The target was a bacterial transcriptional repressor, or possibly a single domain of one, and the binder was a 79-residue miniprotein.

Target sequence: MKVENRKRETKQRRIILDELAKVKSHPSADALYRMCRRKIPNISLGTVYRNLNLLKDEGKVLELAYGKYICHYDATVENHYHFYCLECKKIFDIDEIDRGDLYRLDKKAAAGKFQVKYHRVDFYGCCQECKSN

Starting binder: MLEVELKNPDFEPVSVKLELVDDGGEEWAAVVRIKPRSGDEIFPINAFFKGVESEEELNGLLTVDIDERGRLISYKLIN

Here is the predicted structure of the unmutated complex.
């Protein structure tokens, strides 16, 4: 019955979003799939990708493409900033940057000459753990 | 039965697996794992097919176009 399948899909999509929302680790689709199998043992990787695409299209997740080939995902869709470690490839939230600080950066960049409509700021380098090696 | 050809020569296909995605029996994913020839990182890309009632409808040649970052651009099943 098609109605039963749609309810199952909606339940699966909610579980996927909930599992993503529980973590700050910014998992890849493969990592999220392994997390979801603990709740839905027969879920396939293709199903996880389909639901991530739907959630992304609905604006409920962010797709983070900082690395070369593998994307990562974040259930926090409101504006915030990320640090990408070039050594371990982990993505960290940056909570210490005040929106006021970035507004002041926009004003300085405008220099009385330009109208700044938006900016993109991502940070790349070595995280705490990698720089101590 | 399902063969994969990547249009981008910088990558090679490693495997393909057909998975039923919609439990209503009509949406399928071809999960293609690929690897850059210059490295050893293996990762999946997904081609989705709607209105497919059986796996046998997906027998054939799946041609896949990907960009330099391994992102899916387009795909076509020839059968």
């Amino acid at each position: 019955m098609k109605v039963e399948n749609r309810k199952r899909e909606t339940k699966q999509r909610r579980i996927i979003l909930d599992e993503l929302a529980k973590v700050k680790s910014h998992p890849s689709a493969d990592a999220l799939y392994r997390m979801c199998r603990r709740k839905i043992p027969n879920i396939s990787l293709g199903t996880v990708y389909r639901n991530l695409n739907l959630l992304k299209d609905e604006g409920k997740v962010l797709e983070l493409a900082y690395g070369k080939y593998i994307c990562h995902y974040d259930a926090t869709v409101e504006n915030h900033y990320h640090f990408y470690c070039l050594e371990c490839k982990k993505i960290f939230d940056i909570d210490e940057i005040d929106r006021g600080d970035l507004y002041r950066l926009d004003k300085k960049a405008a220099a009385g000459k330009f109208q700044v409509k938006y900016h993109r700021v991502d940070f790349y380098g070595c995280c705490q753990e990698c720089k101590s090696n | 039965m399902l063969e994969v050809e990547l249009k981008n020569p910088d990558f090679e296909p490693v495997s393909v697996k057909l998975e039923l995605v919609d439990d209503g029996g009509e949406e399928w994913a071809a999960v293609v794992r690929i690897k850059p020839r210059s490295g050893d990182e293996i990762f999946p890309i997904n081609a989705f097919f709607k209105g497919v009632e059986s796996e046998e409808e997906l027998n054939g040649l799946l041609t896949v176009d990907i960009d330099e970052r391994g992102r899916l651009i387009s795909y076509k099943l020839i059968n």

The site on the target combined a charged helical stretch around R8 and E9, a helix bearing L45, G46, Y49 and R50, and a loop running from A65 to C71. All structures and binding outcomes described here were computed, and none was measured.

## Design 1: positions 41 and 46

The binder received E to R at position 41 and N to D at position 46. Judged against the starting design, the first incumbent, its predicted hold was far looser. Binder E41 had rested against target Y69 and I70, and binder N46 against target Y49. The variant could not be placed reliably, so neither charge change could be singled out.

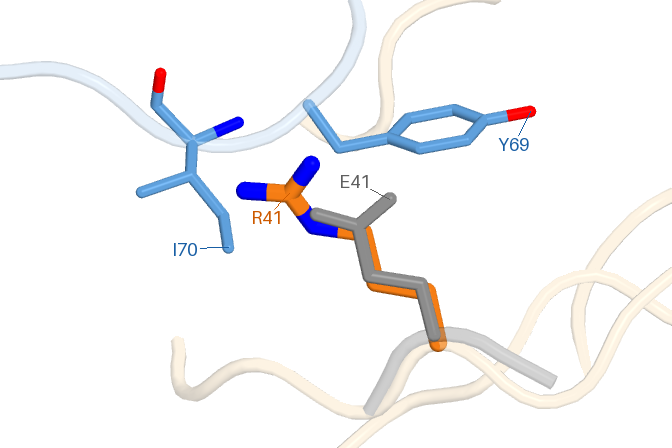
E to R at position 41, overlaid on the earlier pose, with the old side chain gray, the new one orange and target Y69 and I70 blue. In every panel, a dashed line is a polar contact in that particular model; the text follows the consensus of the predictions, so the two can differ.

## Design 2: positions 11 and 69

For F to W at position 11 with R to F at position 69, the predicted consequence was a large loss in complex formation. Binder F11 had touched target Y69, while binder R69 had donated hydrogen bonds to the target backbone at A65, G67 and K68. A phenyl ring cannot donate these, but the new contacts were unresolved.

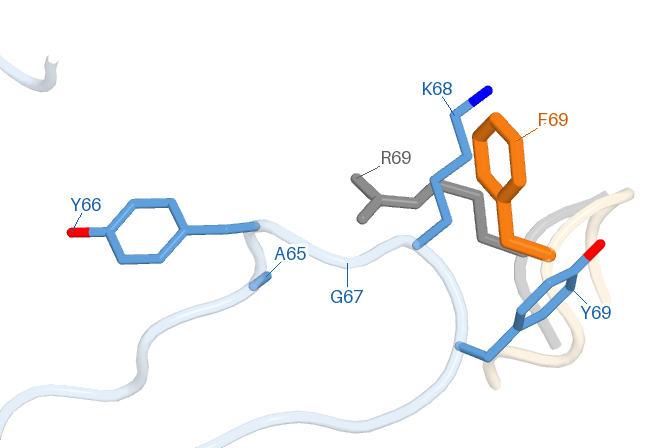
R to F at position 69, beside target A65 to Y69.

## Design 3: positions 19 and 41

With E to K at position 19 and E to D at position 41, the modelled hold loosened greatly. Binder E19 had lain against target S44 and hydrogen-bonded to the backbone of target G46. Lysine cannot accept such a bond, and aspartate shortened the reach of position 41, although no dependable pose supported either explanation.

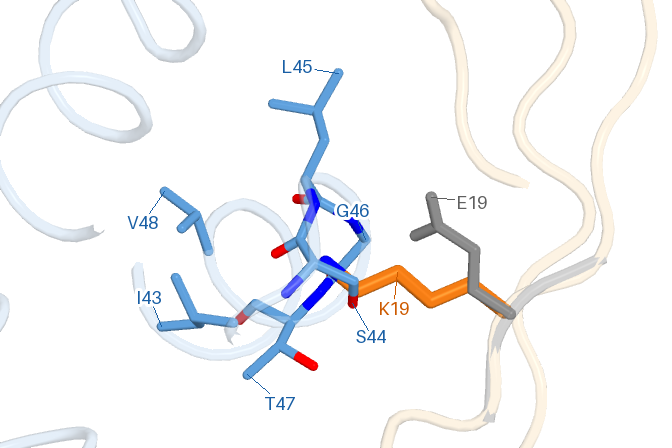
E to K at position 19, overlaid on the earlier pose beside target I43 to V48.

## Design 4: positions 19 and 69

After E to F at position 19 and R to E at position 69, predicted engagement waned sharply. Both original side chains had hydrogen-bonded to target backbone, so two anchors may have gone together. The resulting arrangement was uncertain.

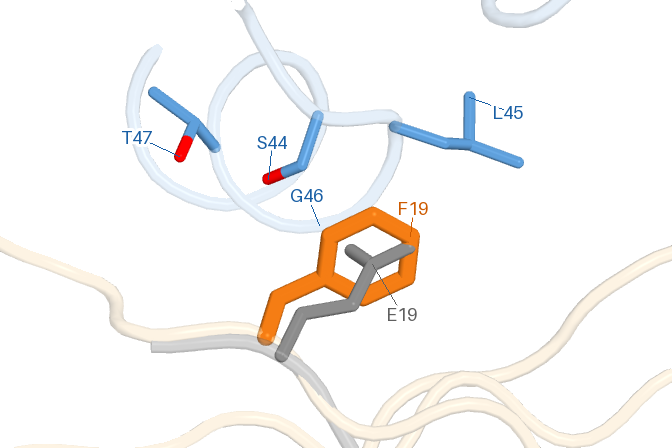
E to F at position 19, overlaid on the earlier pose beside target S44 to T47.

## Design 5: positions 24 and 69

The variant with G to Q at position 24 and R to S at position 69 was predicted to bind less strongly. Binder G24 had only grazed target N5, and serine was probably too short to reproduce arginine's bonds to the target loop. No trustworthy pose separated the effects.

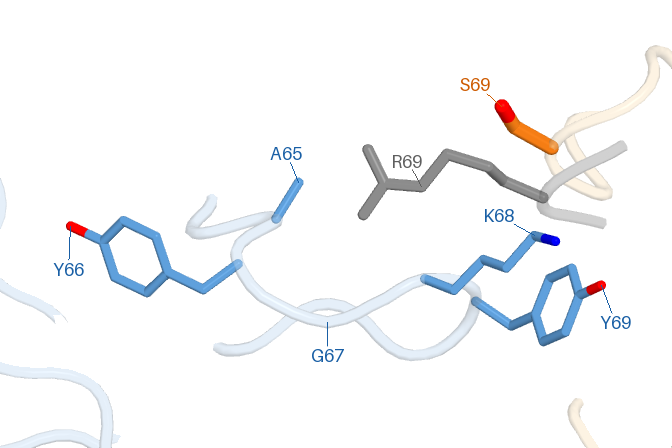
R to S at position 69, beside target A65 to Y69.

## Design 6: positions 43 and 69

Introducing F to Y at position 43 and R to K at position 69 gave much looser predicted binding. The first added a hydroxyl to a ring that had lain against target Y69 and I70. The second kept the charge but removed arginine's branched hydrogen-bonding group. Without a reliable pose, the cause remained open.

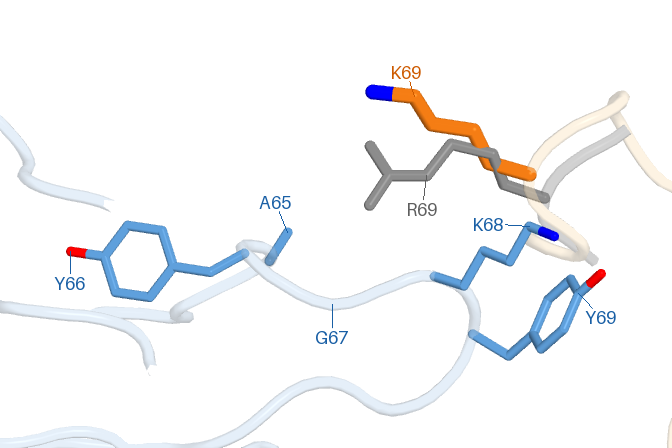
R to K at position 69, beside target A65 to Y69.

## Design 7: positions 25 and 46

This design combined G to D at position 25 with N to F at position 46. Judged against the incumbent, its predicted hold was firmer. Binder N46 had met only target Y49, whereas phenylalanine covered L45, G46 and Y49, plausibly because the helix's glycine left room for a ring. Binder V21 also reached target G46. Binder D25 made no steady contact, which suggested that the ring mattered more, although it was not tested alone. Both substitutions were carried forward.

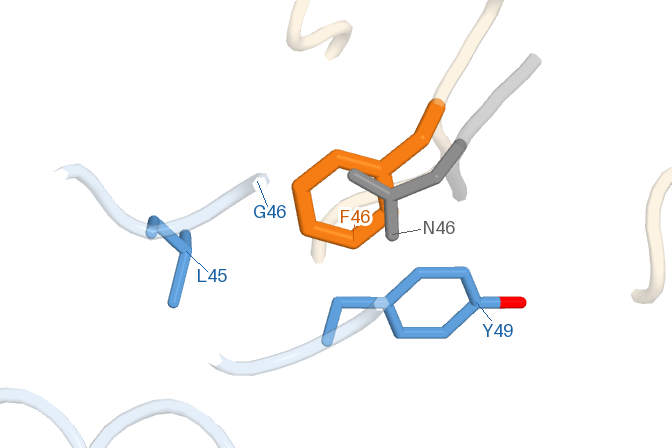
N to F at position 46, beside target L45, G46 and Y49.

## Design 8: positions 22 and 23

For D to S at position 22 with D to E at position 23, the computed consequence was a gain in complex formation. In the incumbent, binder D22 had paired with target R8, while binder D23 had paired with target R50 but lain near the like-charged E9. Now S22 hydrogen-bonded to target E9 and touched R50, and the longer E23 took over the salt bridge to target R8. Binder D25 also gained a bridge to target R50. The acids appeared better matched to the target's charges, and this design became the incumbent.

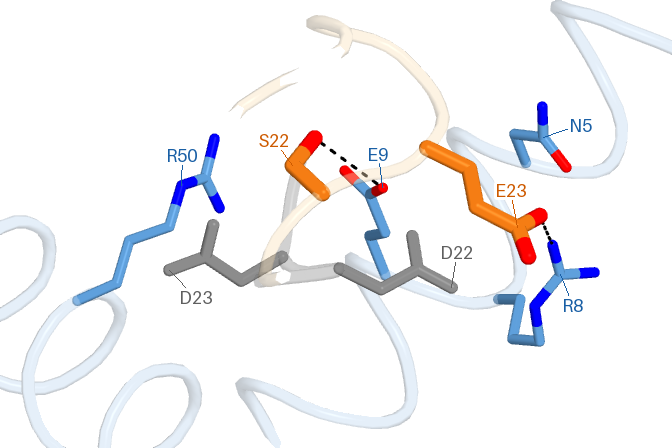
D to S at position 22 and D to E at position 23, with the old binder overlaid on the new pose beside target N5, R8, E9 and R50.

## Design 9: positions 41 and 69

With E to V at position 41 and R to E at position 69, the modelled hold was essentially unchanged. Binder position 41 exchanged target I70 for Y69. Binder E69 lost arginine's hydrogen bonds but touched target K68 and bonded backbone to backbone with target Y69. New contacts from binder R71 to target G67 and C71 may have compensated. The incumbent was retained.

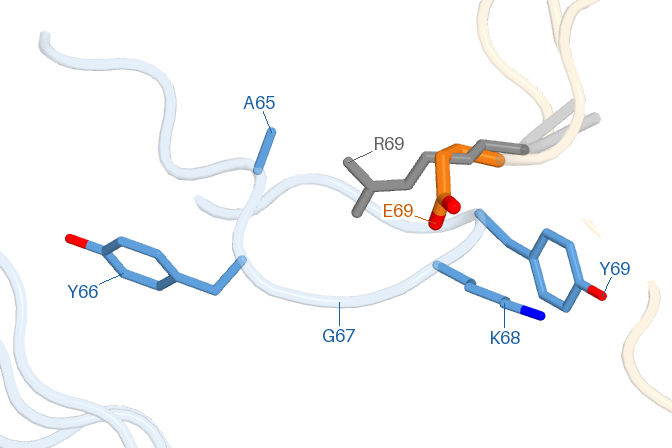
R to E at position 69, beside target A65 to Y69.

## Design 10: positions 21 and 25

After V to E at position 21 and D to T at position 25, predicted engagement waned. Binder V21 had nestled against target G46, T47 and R50, whereas glutamate made polar bonds to S44, T47 and R50. Binder T25 surrendered salt bridges to target R6 and R50, and binder E23 lost its bridge to target R8. The new bonds apparently did not repay these losses.

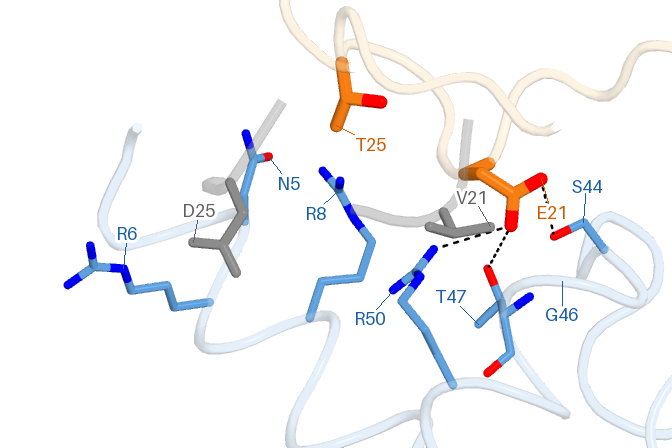
V to E at position 21 and D to T at position 25, near target R6, R8, S44, T47 and R50.

## Design 11: positions 23 and 27

The variant with E to Q at position 23 and E to D at position 27 was expected to bind less strongly. Neutral Q23 lost the links to target R8 and E9. Binder D27 kept its salt bridge to target R50, although binder D25 lost its own. The missing charge at position 23 seemed the likelier cause.

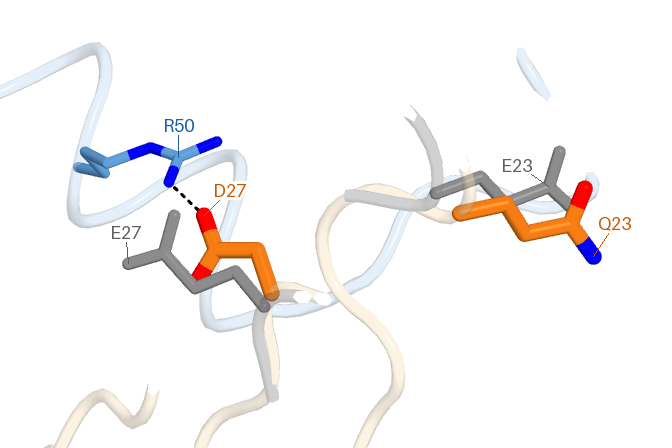
E to Q at position 23 and E to D at position 27, with the old binder overlaid on the new pose beside target R50.

## Design 12: positions 20 and 43

Introducing L to K at position 20 and F to Q at position 43 gave looser predicted binding. Position 20 hardly met the target in either form. Binder Q43 traded ring packing against target Y69 and I70 for a hydrogen bond to the backbone of target C71, probably a poor exchange on a largely nonpolar patch.

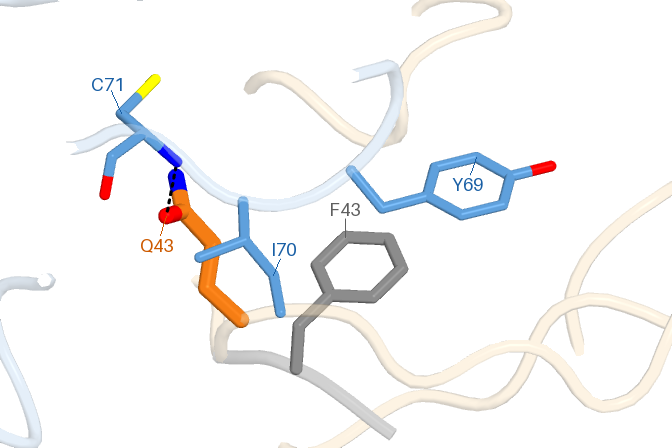
F to Q at position 43, beside target Y69, I70 and C71.

## Design 13: positions 19 and 22

The substitutions were E to N at position 19 and S to D at position 22. Against the incumbent, the predicted hold was looser. Binder N19 kept the bond to target G46 but lost that to S44. Binder D22 scarcely met target E9, perhaps through charge repulsion, and the binder backbone at positions 23 and 24 also released that residue.

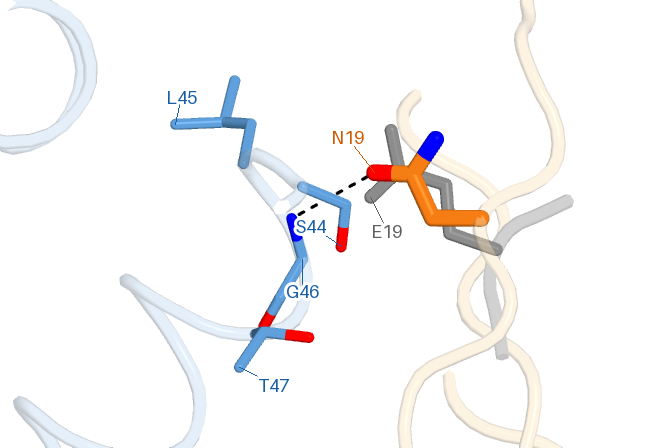
E to N at position 19, beside target S44 to T47.

## Design 14: positions 22 and 43

For S to R at position 22 with F to A at position 43, the predicted consequence was a large loss in complex formation. Binder R22 formed a salt bridge with target E9 but approached the positive target R50, while binder A43 no longer reached target I70. Binder V21 also lost target T47 and R50. Repulsion and reduced packing could both have contributed.

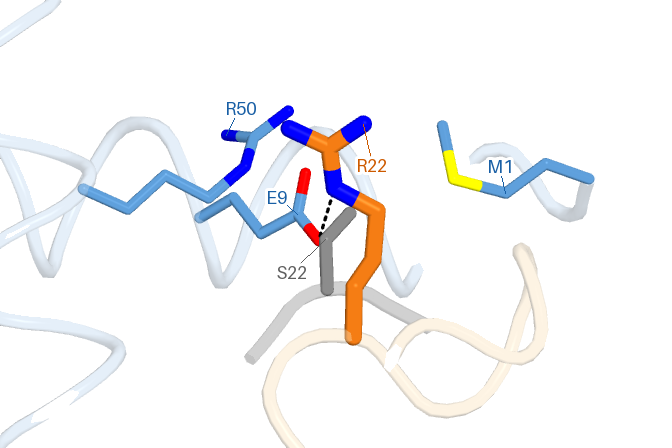
S to R at position 22, beside target M1, E9 and R50.

## Design 15: positions 41 and 69

With E to Y at position 41 and R to Q at position 69, the computed hold stayed about the same. Much as in design 9, binder Y41 met target Y69 instead of I70, and a backbone bond from binder Q69 to that tyrosine replaced arginine's bonds. Binder R71 again reached target G67 and C71. Neither substitution was kept.

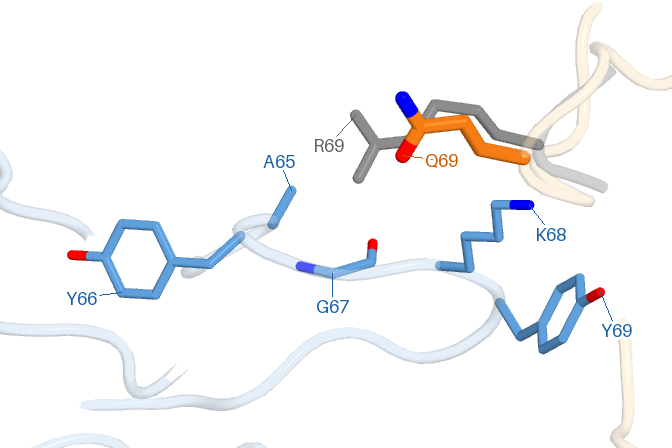
R to Q at position 69, beside target A65 to Y69.

## Design 16: positions 36 and 41

After P to A at position 36 and E to Q at position 41, predicted engagement waned steeply. Binder P36 had leaned on target Y69, and binder E41 on target I70. Because position 41 had accepted valine and tyrosine, suspicion fell on the loss of proline's rigid ring, although no reliable pose confirmed this.

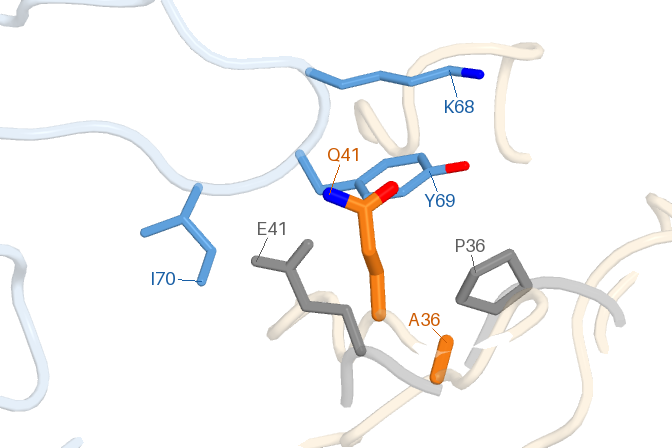
P to A at position 36 and E to Q at position 41, overlaid on the earlier pose beside target K68, Y69 and I70.

## Design 17: positions 11 and 46

The variant with F to R at position 11 and F to L at position 46 was predicted to bind far less strongly. It removed one ring from target Y69 and another from target L45, G46 and Y49. Either loss could have mattered, and the new contacts could not be established.

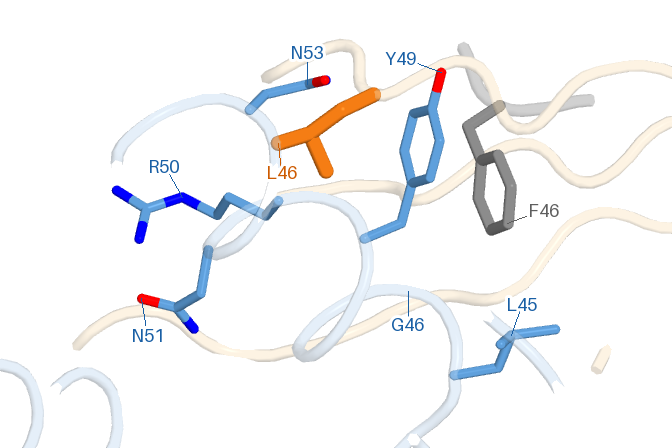
F to L at position 46, overlaid on the earlier pose near target L45, G46, Y49 and R50.

## Preferences of the target

Design 8 ranked best overall, with a confidently modelled interface and far better predicted binding than the start. It differed from the start in carrying S22, E23, D25 and F46.

Final binder: MLEVELKNPDFEPVSVKLELVSEGDEEWAAVVRIKPRSGDEIFPIFAFFKGVESEEELNGLLTVDIDERGRLISYKLIN

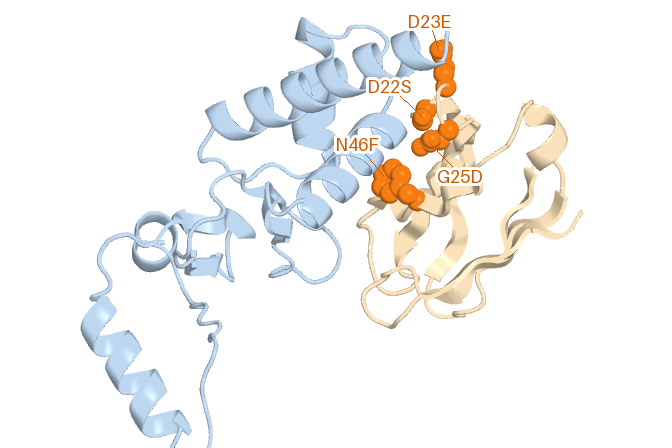
The final complex, with the target pale blue, the binder pale orange and the substituted side chains as orange spheres.

Because substitutions came in pairs, preferences at single positions remained inferences. Along the target helix around G46, the predictions favored an aromatic ring at binder position 46, a small nonpolar side chain at 21 and a hydrogen-bonding glutamate at 19. They favored acids at binder positions 23, 25 and 27 to meet target R6, R8 and R50, with a small, neutral, polar residue at 22 between target E9 and R50. Around target Y69 and I70, they favored keeping the rings of binder F11, P36 and F43.

Binder positions 41 and 69 tolerated joint replacement in the improved background, although every design altering either in the starting background fared worse. The predictions disfavored designs that stripped rings from the nonpolar patches, placed a charge at binder position 21 or 22, or removed the acids facing the target's arginines.